Substitutions in a nanobody designed against archaeal translation initiation factor 1A

The target is translation initiation factor 1A from Archaea: MGKNEGRTHDSRRGAPVSYQTKMPNNGEVVGRVSKIVGSTRFLVDCSDGNQRLCIIPGRLRRRFWIKENDVVLVKPWSVQANERGDIVWRYSLMDISKLKNMNMIS

The starting nanobody, numbered sequentially along its chain, is: EVQLVESGGRLVRTGGSLRLSCAASGFTSSIKMIGWFRQAPGKEREVVAAITWRAGFTWHADFVKGRFTISRDNAKNTVYLQMNSLKPEDTAVYYCAARVSSGSGYGPEFFGYWGQGTQVTVSS

Structure prediction before any mutation:
């Protein structure tokens, strides 16, 4: 559940204690970047067991610097959905800690 | 071919704990996901928990959340199910299974390789 606090507190530092980790919806999956394969292309090992060749749109690339082992949110494409997807979010270290505490990462 | 061998099932008391092991061998690089399933007498086989082979993402069925934890040790090609706060309704044969195919389901129909099963019995 996102409060307006998430939008009004969109600063990189000092996130409030009630900050909400973005969770997958609408067919999204979580993934870990296993390899950078191009300037906008990444190989991602996803939470459903599929490895996907993912792209990041230019708007989001300016917002996120994606590197190996980052944990990301992936929207599978409607075609080749098990093989391809878009990176739509990058999780912070705080978000990764919450995912671990929720037993989503071993 | 992938081979799976479960171990660790035994009789335990209500409230007790137990750790199951699933040793994988053969062409383990093909594994995408390992799942733990259980089947009580007269019931259908049901998924308990799953873990992705390479990245270690986990999923747990709602009826075991907070009590069971799946984990892996890829150096040993072994997946574990830590079972805490056991109840008599957890009594079942527990199976590990491997999915090597693409997809996103947790049903037994998506898993092509199965172990022989290990019996867990929880007494009052």
């Amino acid at each position: 559940m996102g409060k307006n606090e998430g939008r009004t507190h969109d600063s990189r530092r000092g996130a409030p204690v009630s900050y909400q980790t973005k969770m997958p919806n609408n067919g999204e999956v979580v993934g870990r970047v296993s390899k950078i394969v191009g300037s906008t292309r990444f190989l991602v090992d996803c939470s459903d067991g599929n490895q996907r060749l993912c792209i990041i749109p230019g708007r989001l690339r300016r917002r996120f610097w994606i590197k190996e082992n980052d944990v990301v949110l992936v929207k599978p494409w409607s075609v080749q959905a098990n093989e391809r997807g878009d990176i739509v979010w990058r999780y912070s270290l705080m978000d990764i800690s919450k995912l671990k505490n929720m037993n989503m990462i071993s | 071919e992938v081979q799976l061998v479960e171990s660790g099932g035994r009789l335990v008391r209500t409230g007790g704990s137990l750790r199951l092991s699933c040793a994988a061998s053969g062409f383990t690089s093909s594994i995408k996901m390992i799942g733990w399933f259980r089947q009580a007498p007269g019931k259908e086989r049901e998924v308990v928990a799953a873990i992705t082979w390479r990245a270690g993402f986990t999923w747990h069925a709602d009826f075991v959340k907070g009590r069971f934890t799946i984990s892996r040790d890829n150096a040993k090609n072994t997946v574990y199910l830590q079972m805490n706060s056991l109840k008599p309704e957890d009594t079942a044969v527990y199976y590990c299974a491997a999915r090597v195919s693409s997809g996103s389901g947790y049903g037994p129909e998506f898993f092509g390789y199965w172990g022989q099963g290990t019996q867990v019995t929880v007494s009052s």

Nothing here is measured by experiment; the structures and the effects on binding are all computed predictions.

Problem. A colleague thinks that a binder carrying F57Y, R99Q, G103Y and S104G binds more poorly than the starting design. Do the predictions agree?

Solution. Yes, predicted binding is far weaker, and the starting design remains the parent, the design on which the next trial builds. In its CDR2 loop, Phe57 rests against target Val30, Gly31, Arg32, Cys46, Ser47 and Ile105. In CDR3, Arg99 and Ser104 contact target Asp48, and the Gly103 backbone hydrogen-bonds to target Asn50. The variant cannot be placed reliably on the target, and we cannot tell which substitution is responsible.

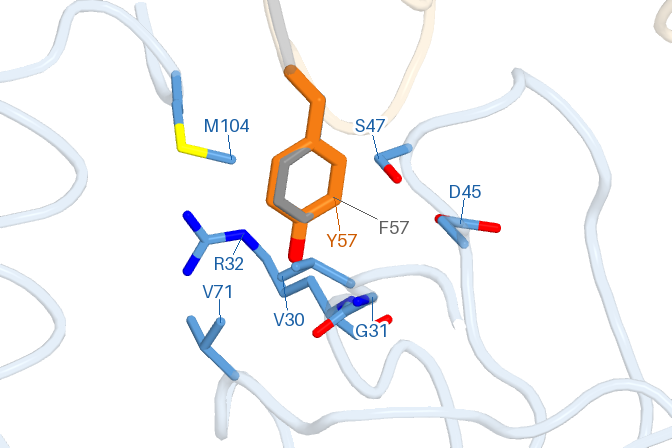
F57Y is laid onto the parent's pose near target Val30, Arg32 and Ser47, with the old side chain gray, the new one orange and target residues blue. Throughout, dashed lines are the polar contacts of just the one model drawn; only those that persist from model to model count as bonds in the text.

Problem. What does G103A, on its own, do to the interaction?

Solution. It tightens the modelled interaction, and this variant becomes the parent. Binder Ala103 loses the backbone hydrogen bond that glycine makes to target Asn50, binder Ser104 leaves target Asp48, and binder Lys32 settles against target Gly49. These contacts do not readily explain the gain. Alanine allows fewer backbone conformations than glycine, so it may steady CDR3.

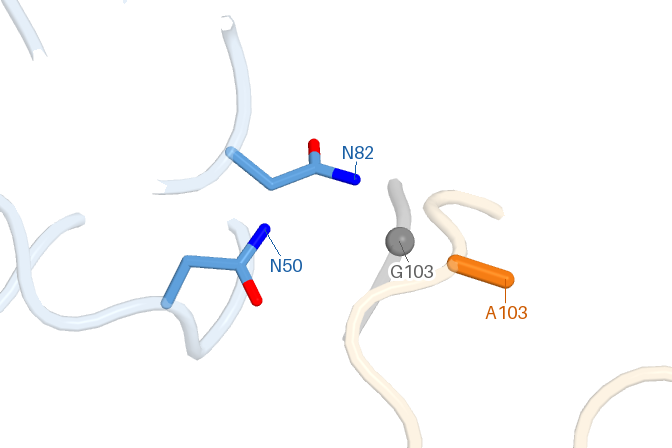
G103A is shown with target Asn50 and Asn82.

Problem. Does F57W compromise binding relative to the parent?

Solution. Yes, predicted binding falls, so Phe57 stays. Tryptophan keeps all the phenylalanine's neighbours, reaches target Val71 and Met104, and hydrogen-bonds to the backbone of target Asp45, while binder Lys32 loses target Gly49. More contacts need not mean a better fit. Perhaps the larger ring is awkward to accommodate on this patch.

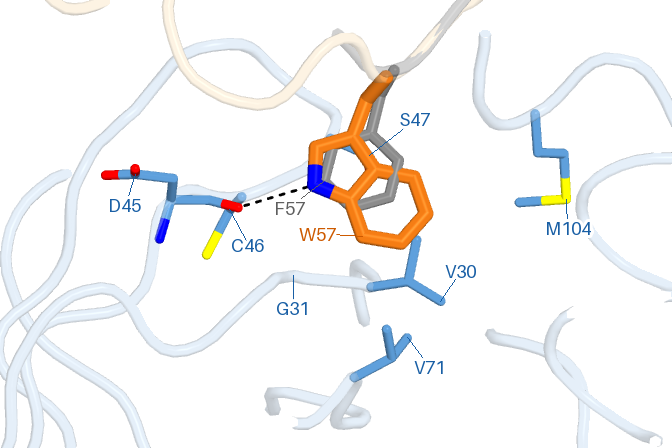
F57W is shown among target Val30, Asp45, Val71 and Met104.

Problem. Is the combination of T58V, S101T, S102P and F110E favourable or unfavourable?

Solution. It is predicted to be unfavourable, and the parent stands. Binder Thr58 hydrogen-bonds to the backbone of target Asn103. Valine, similar in shape but without a hydroxyl, loses that bond while keeping the backbone pairing with target Met104. Binder Pro102 gives up the serine's backbone hydrogen bond to target Asn50, and binder positions 101 and 110 have little or no contact. Either lost bond could matter, but the trial does not separate them.

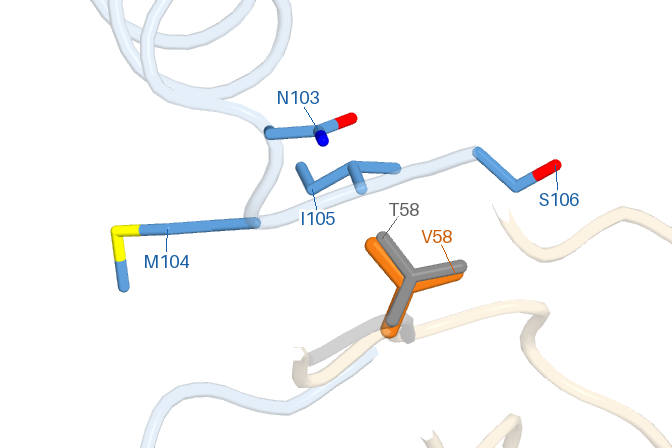
T58V is shown beside target Asn103, Met104, Ile105 and Ser106.

Problem. Do K32R and G56R together help or hurt?

Solution. They help, by the calculation, and both pass into the new parent. Binder Arg32, in CDR1, only grazes target Gly49, Asn50 and Gln51, whereas the lysine rests on Gly49. Binder Arg56 bonds to target Ser106 through its backbone, as the glycine does. Nearby, binder Ala55 gains contact with target Arg32, binder Phe57 with target Val71, and binder Thr58 with target Ser106, although binder Thr52, Arg54 and Ser102 lose some packing. A better seating of CDR2 is a plausible cause, but neither arginine can be credited alone.

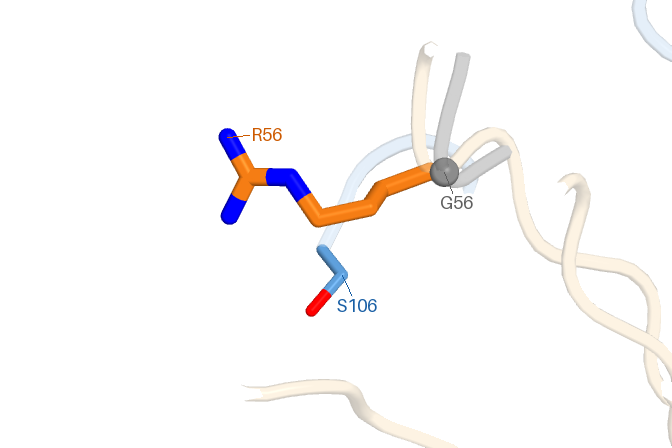
G56R is shown with target Ser106.

Problem. How would T52L with R99H change the interaction?

Solution. It would be expected to weaken it greatly, so neither is kept. In the parent, Thr52 lies against target Ser47, and Arg99 hydrogen-bonds to target Asn50 and the backbones of Asp48 and Gly49. Histidine may be too short to serve this turn, and leucine may crowd it. With no dependable pose for the variant, both ideas remain conjecture.

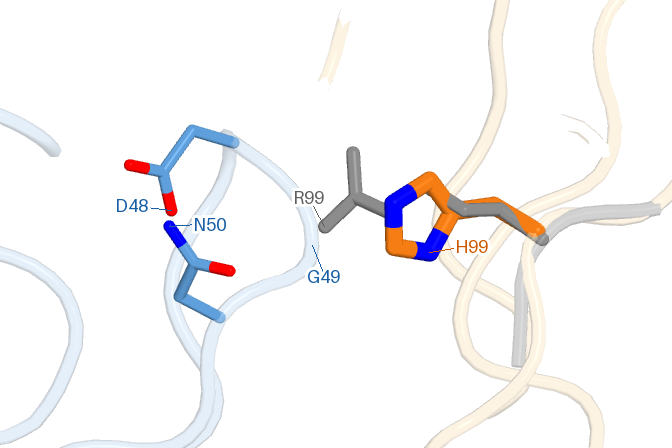
R99H is laid onto the parent's pose beside target Asp48, Gly49 and Asn50.

Problem. My colleague expects the variant with A55K and T58I to bind more poorly than the parent. What is your opinion?

Solution. Your colleague has the prediction on their side: binding is much weaker, and the parent is retained. Binder Lys55 still touches target Arg32, but brings a positive side chain to a positive partner. Binder Ile58 keeps the backbone pairing with target Met104 and loses the bond to target Asn103, just as valine does. The repeated loss suggests that the threonine hydroxyl is useful, although neither trial isolates it.

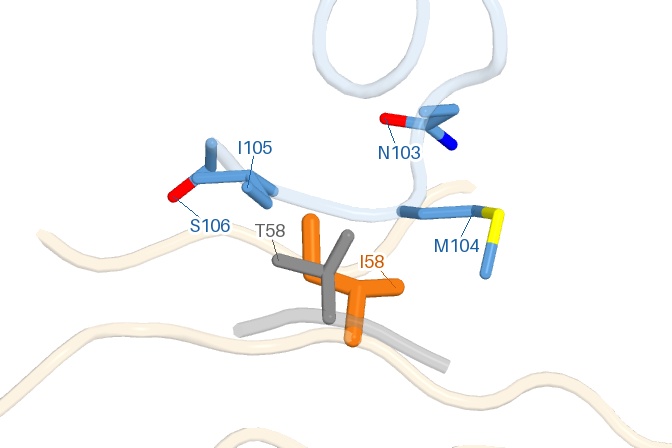
T58I is shown along the target stretch from Asn103 to Ser106.

Problem. Can you say what G112A does to the interaction?

Solution. Nothing notable; the computed interaction holds, and the parent keeps its glycine. Neither residue at this CDR3 position makes a lasting contact with the target, so the added methyl group apparently has nothing to improve or disturb.

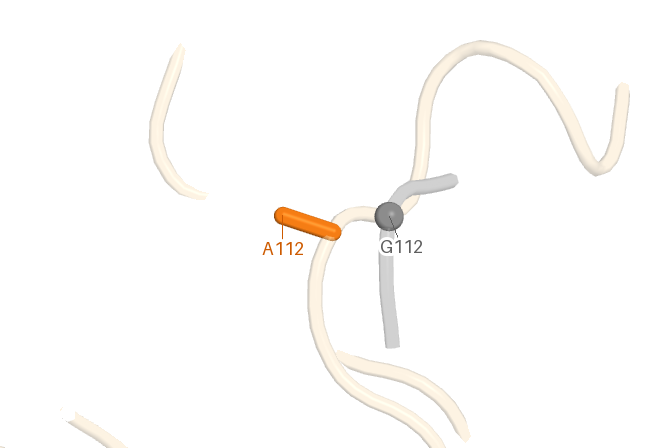
G112A is shown, with no target residue near enough to draw.

Problem. Is binding compromised by S101M?

Solution. No, it roughly matches the parent in the prediction, and the substitution is not adopted. Methionine, like serine, only brushes target Asn50, so its longer hydrophobic side chain seems to find no surface to cover. A new hydrogen bond from binder Ser104 to target Asn82 brings no evident net benefit.

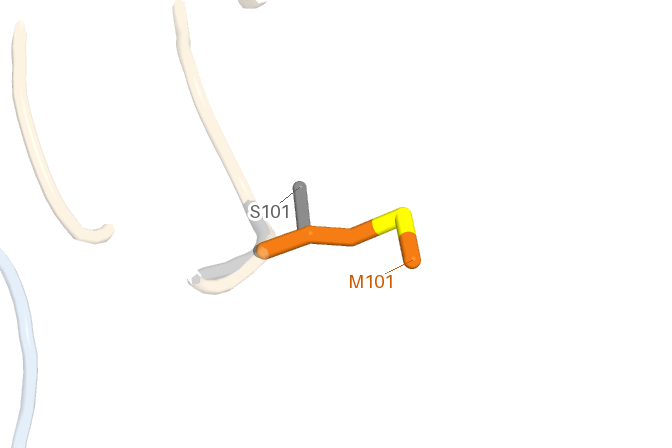
S101M is shown without target residues, none being close enough to draw.

Problem. Would you call R56Y with S102D favourable or unfavourable for binding?

Solution. Strongly unfavourable in the model, and the parent is unchanged. Binder Tyr56 leans on target Ser106 but lacks the arginine's backbone pairing with it, and binder Thr58 loses its pairing with target Met104. Meanwhile binder Asp102 packs against target Asn50 and puts a negative charge near target Glu83, which the neutral serine scarcely touches. Lost backbone bonds and charge repulsion may both contribute.

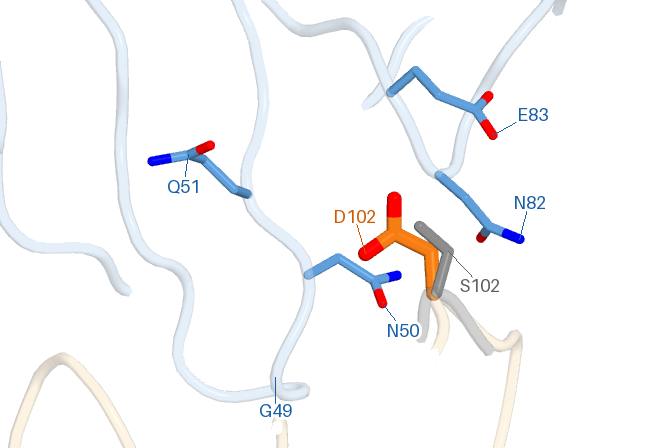
S102D is shown near target Asn50, Asn82 and Glu83.

Problem. Does combining R32K, M33A, A103R and G112A help or hurt?

Solution. It hurts predicted binding badly, and the set is discarded. No trustworthy pose emerges, so we can reason only from the parent. There, Met33 covers target Asp48, which alanine would struggle to reach, and the Ala103 backbone now bonds to target Asn50, where a bulky arginine might interfere. R32K reverses half of an earlier helpful pair. G112A, neutral alone, is the least likely cause.

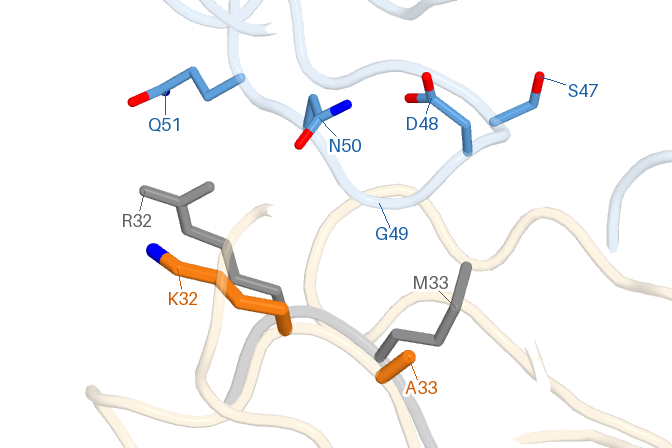
M33A and R32K are shown with the target segment from Ser47 to Gln51.

Problem. How would S104T, Y106R, F110L and G112A, made together, alter the interaction?

Solution. They would strengthen it, according to the prediction, and all four enter the parent. Binder Thr104 hydrogen-bonds to target Asn82, which the serine only skims. Binder Arg106 loses the tyrosine's faint contact with target Ser47 and Asp48, while binder Leu110 and Ala112, like their predecessors, have no stable partner on the target. The new bond is a tempting explanation, but a similar one accompanies S101M without a gain. Effects on the shape of CDR3 could matter as much.

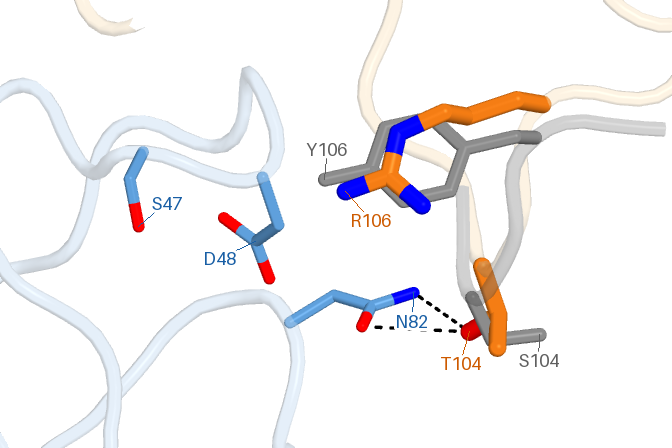
S104T and Y106R are shown with target Ser47, Asp48 and Asn82.

Problem. Is it true, as a colleague suspects, that a variant with R32H, M33K, A55D and R56S binds more poorly than the parent?

Solution. Yes, computed binding is far poorer, and none is carried forward. The substitutions alter the parent's Met33 against target Asp48, its Ala55 against target Arg32 and its Arg56 at target Ser106, along with the lightly engaged binder Arg32. The variant has no reliable pose, so its contacts cannot tell us which change matters.

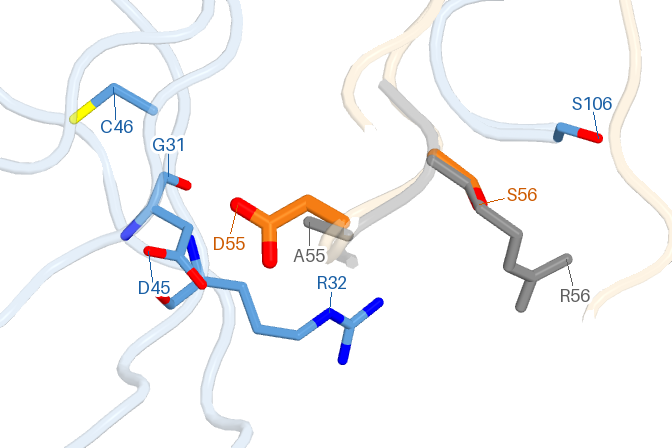
A55D and R56S are laid onto the parent's pose near target Arg32, Asp45 and Ser106.

Problem. What do R99L and S102G do to the interaction with the target?

Solution. They loosen it in the model, and we keep the parent. Leucine's side chain cannot donate hydrogen bonds, and binder position 99 loses its whole network with target Asp48, Gly49 and Asn50. Binder Gly102 surrenders only glancing contacts with target Asn82 and Glu83. Losing the arginine is the likelier cause, though glycine may also make the loop more mobile.

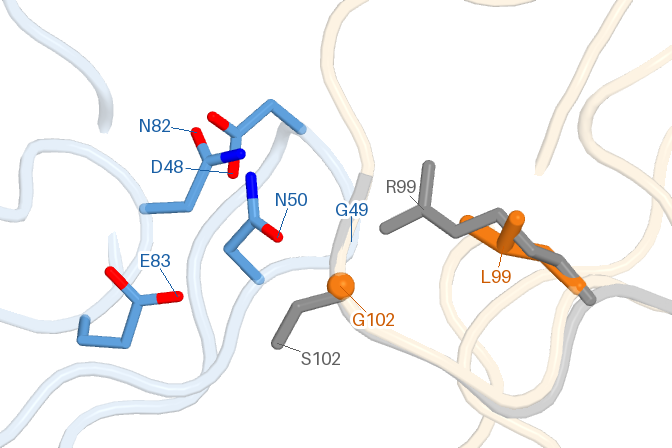
R99L and S102G are shown with target Asp48, Gly49, Asn50, Asn82 and Glu83.

Problem. Does F57Y with S101R compromise binding relative to the parent?

Solution. Yes, the predicted loss is large, and both are dropped. Binder Tyr57 hydrogen-bonds to the backbones of target Gly31 and Arg32, but no longer packs against target Arg32, Cys46 or Val71. Binder Arg101, like serine, hardly meets target Asn50. Taken with the tryptophan result, this suggests that phenylalanine's fit is worth more here than added hydrogen bonds, although tyrosine is not tested alone.

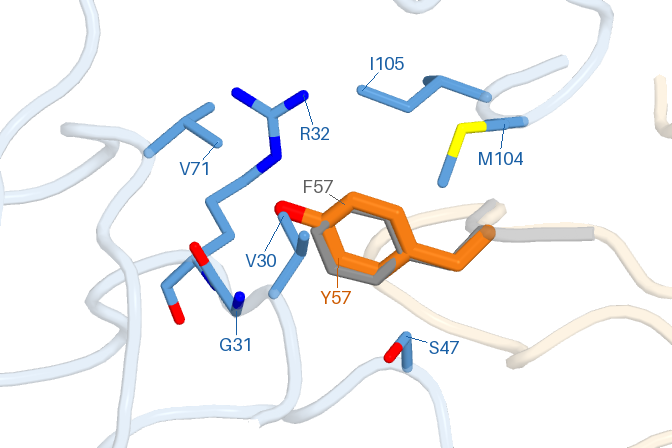
F57Y is shown among target Val30, Gly31, Arg32, Val71 and Ile105.

Problem. Are A55D and S102K, as a pair, favourable or unfavourable?

Solution. Very unfavourable for predicted binding, so the parent stays. Each gains a salt bridge, binder Asp55 with target Arg32 and binder Lys102 with target Glu83. However, Asp55 also sits near the negative target Asp45, binder Phe57 loses target Val71, and binder Arg99 loses target Gly49. The new charge pairs apparently fail to repay the repulsion and the disturbed contacts.

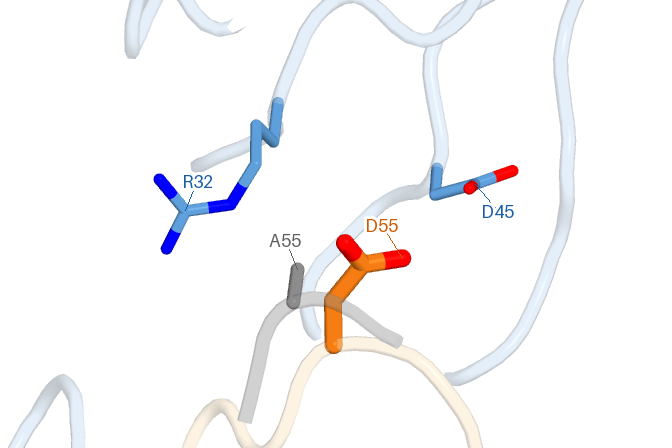
A55D is shown with target Arg32 and Asp45.

Problem. Does A55G help or hurt?

Solution. It hurts modelled binding severely, and Ala55 is retained. Removing one methyl group ends the contact with target Arg32, and the binder shifts. It gains contacts at target Gly49 and Asn50, but its Met33 leaves target Asp48, its Phe57 leaves target Val71, and its Arg56 loses the backbone pairing with target Ser106. Alanine probably both supplies packing and restrains CDR2.

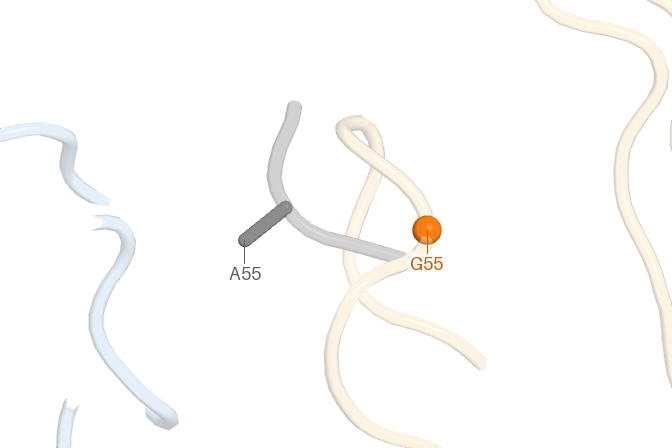
A55G is shown with the parent laid onto the new pose and no target residue close enough to draw.

Problem. How would the interaction change with T52L and T104Q?

Solution. It is predicted to weaken sharply, and neither is adopted. Binder Leu52 adds target Gly49 to its contact with Ser47, and binder Gln104 keeps the bond to target Asn82 while reaching Asn50. Yet binder Met33 and Arg99 both lose hold of target Asp48, and binder Arg56 comes near the like charge of target Arg32. The larger side chains may displace their neighbours. Both trials containing T52L fare very poorly, though neither isolates it.

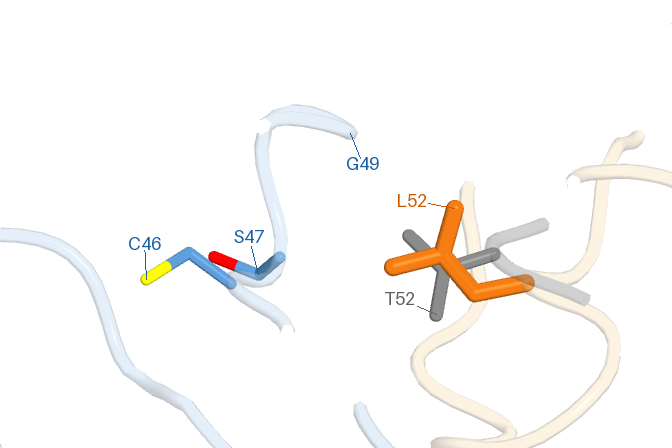
T52L is shown beside target Cys46, Ser47 and Gly49.

The best design overall carries K32R, G56R, G103A, S104T, Y106R, F110L and G112A. It is predicted to bind far better than the starting nanobody, and its interface is modelled with confidence.

Its sequence is: EVQLVESGGRLVRTGGSLRLSCAASGFTSSIRMIGWFRQAPGKEREVVAAITWRARFTWHADFVKGRFTISRDNAKNTVYLQMNSLKPEDTAVYYCAARVSSATGRGPELFAYWGQGTQVTVSS

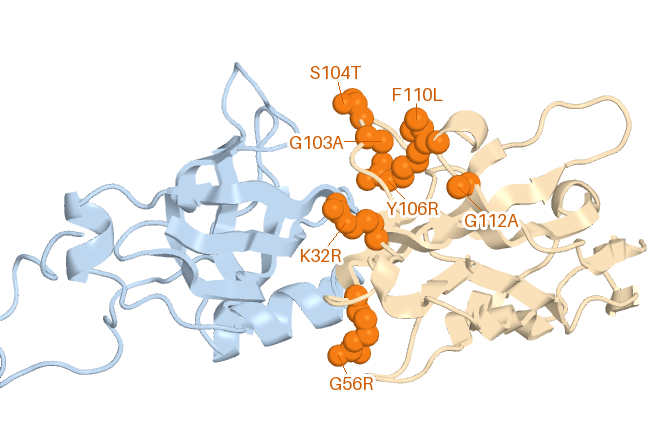
The final complex is shown with the target pale blue, the binder pale orange and the side chains that differ from the start as orange spheres.

What, then, does this target want? In CDR2, the predictions favour phenylalanine at 57 on the patch around target Val30, Val71 and Ile105, and a small, uncharged alanine at 55 against target Arg32. These preferences have the support of single substitutions. The favoured design also pairs the backbones of binder Arg56 and Thr58 with target Ser106 and Met104, offers the Thr58 hydroxyl to target Asn103, and keeps a salt bridge from binder Arg54 to target Asp45.

Around the target turn from Ser47 to Asn50, the predictions favour a compact Thr52, Met33 for packing, Arg99 as a long hydrogen-bond donor and Ala103 in the binder, with its polar Thr104 reaching target Asn82. Apart from Ala103, these choices rest on grouped substitutions. The predictions argue against enlarging the ring at binder position 57, placing glycine or a charge at 55, removing the hydrogen-bonding groups at 58 and 99, and bringing acidic side chains near target Asp45 or Glu83.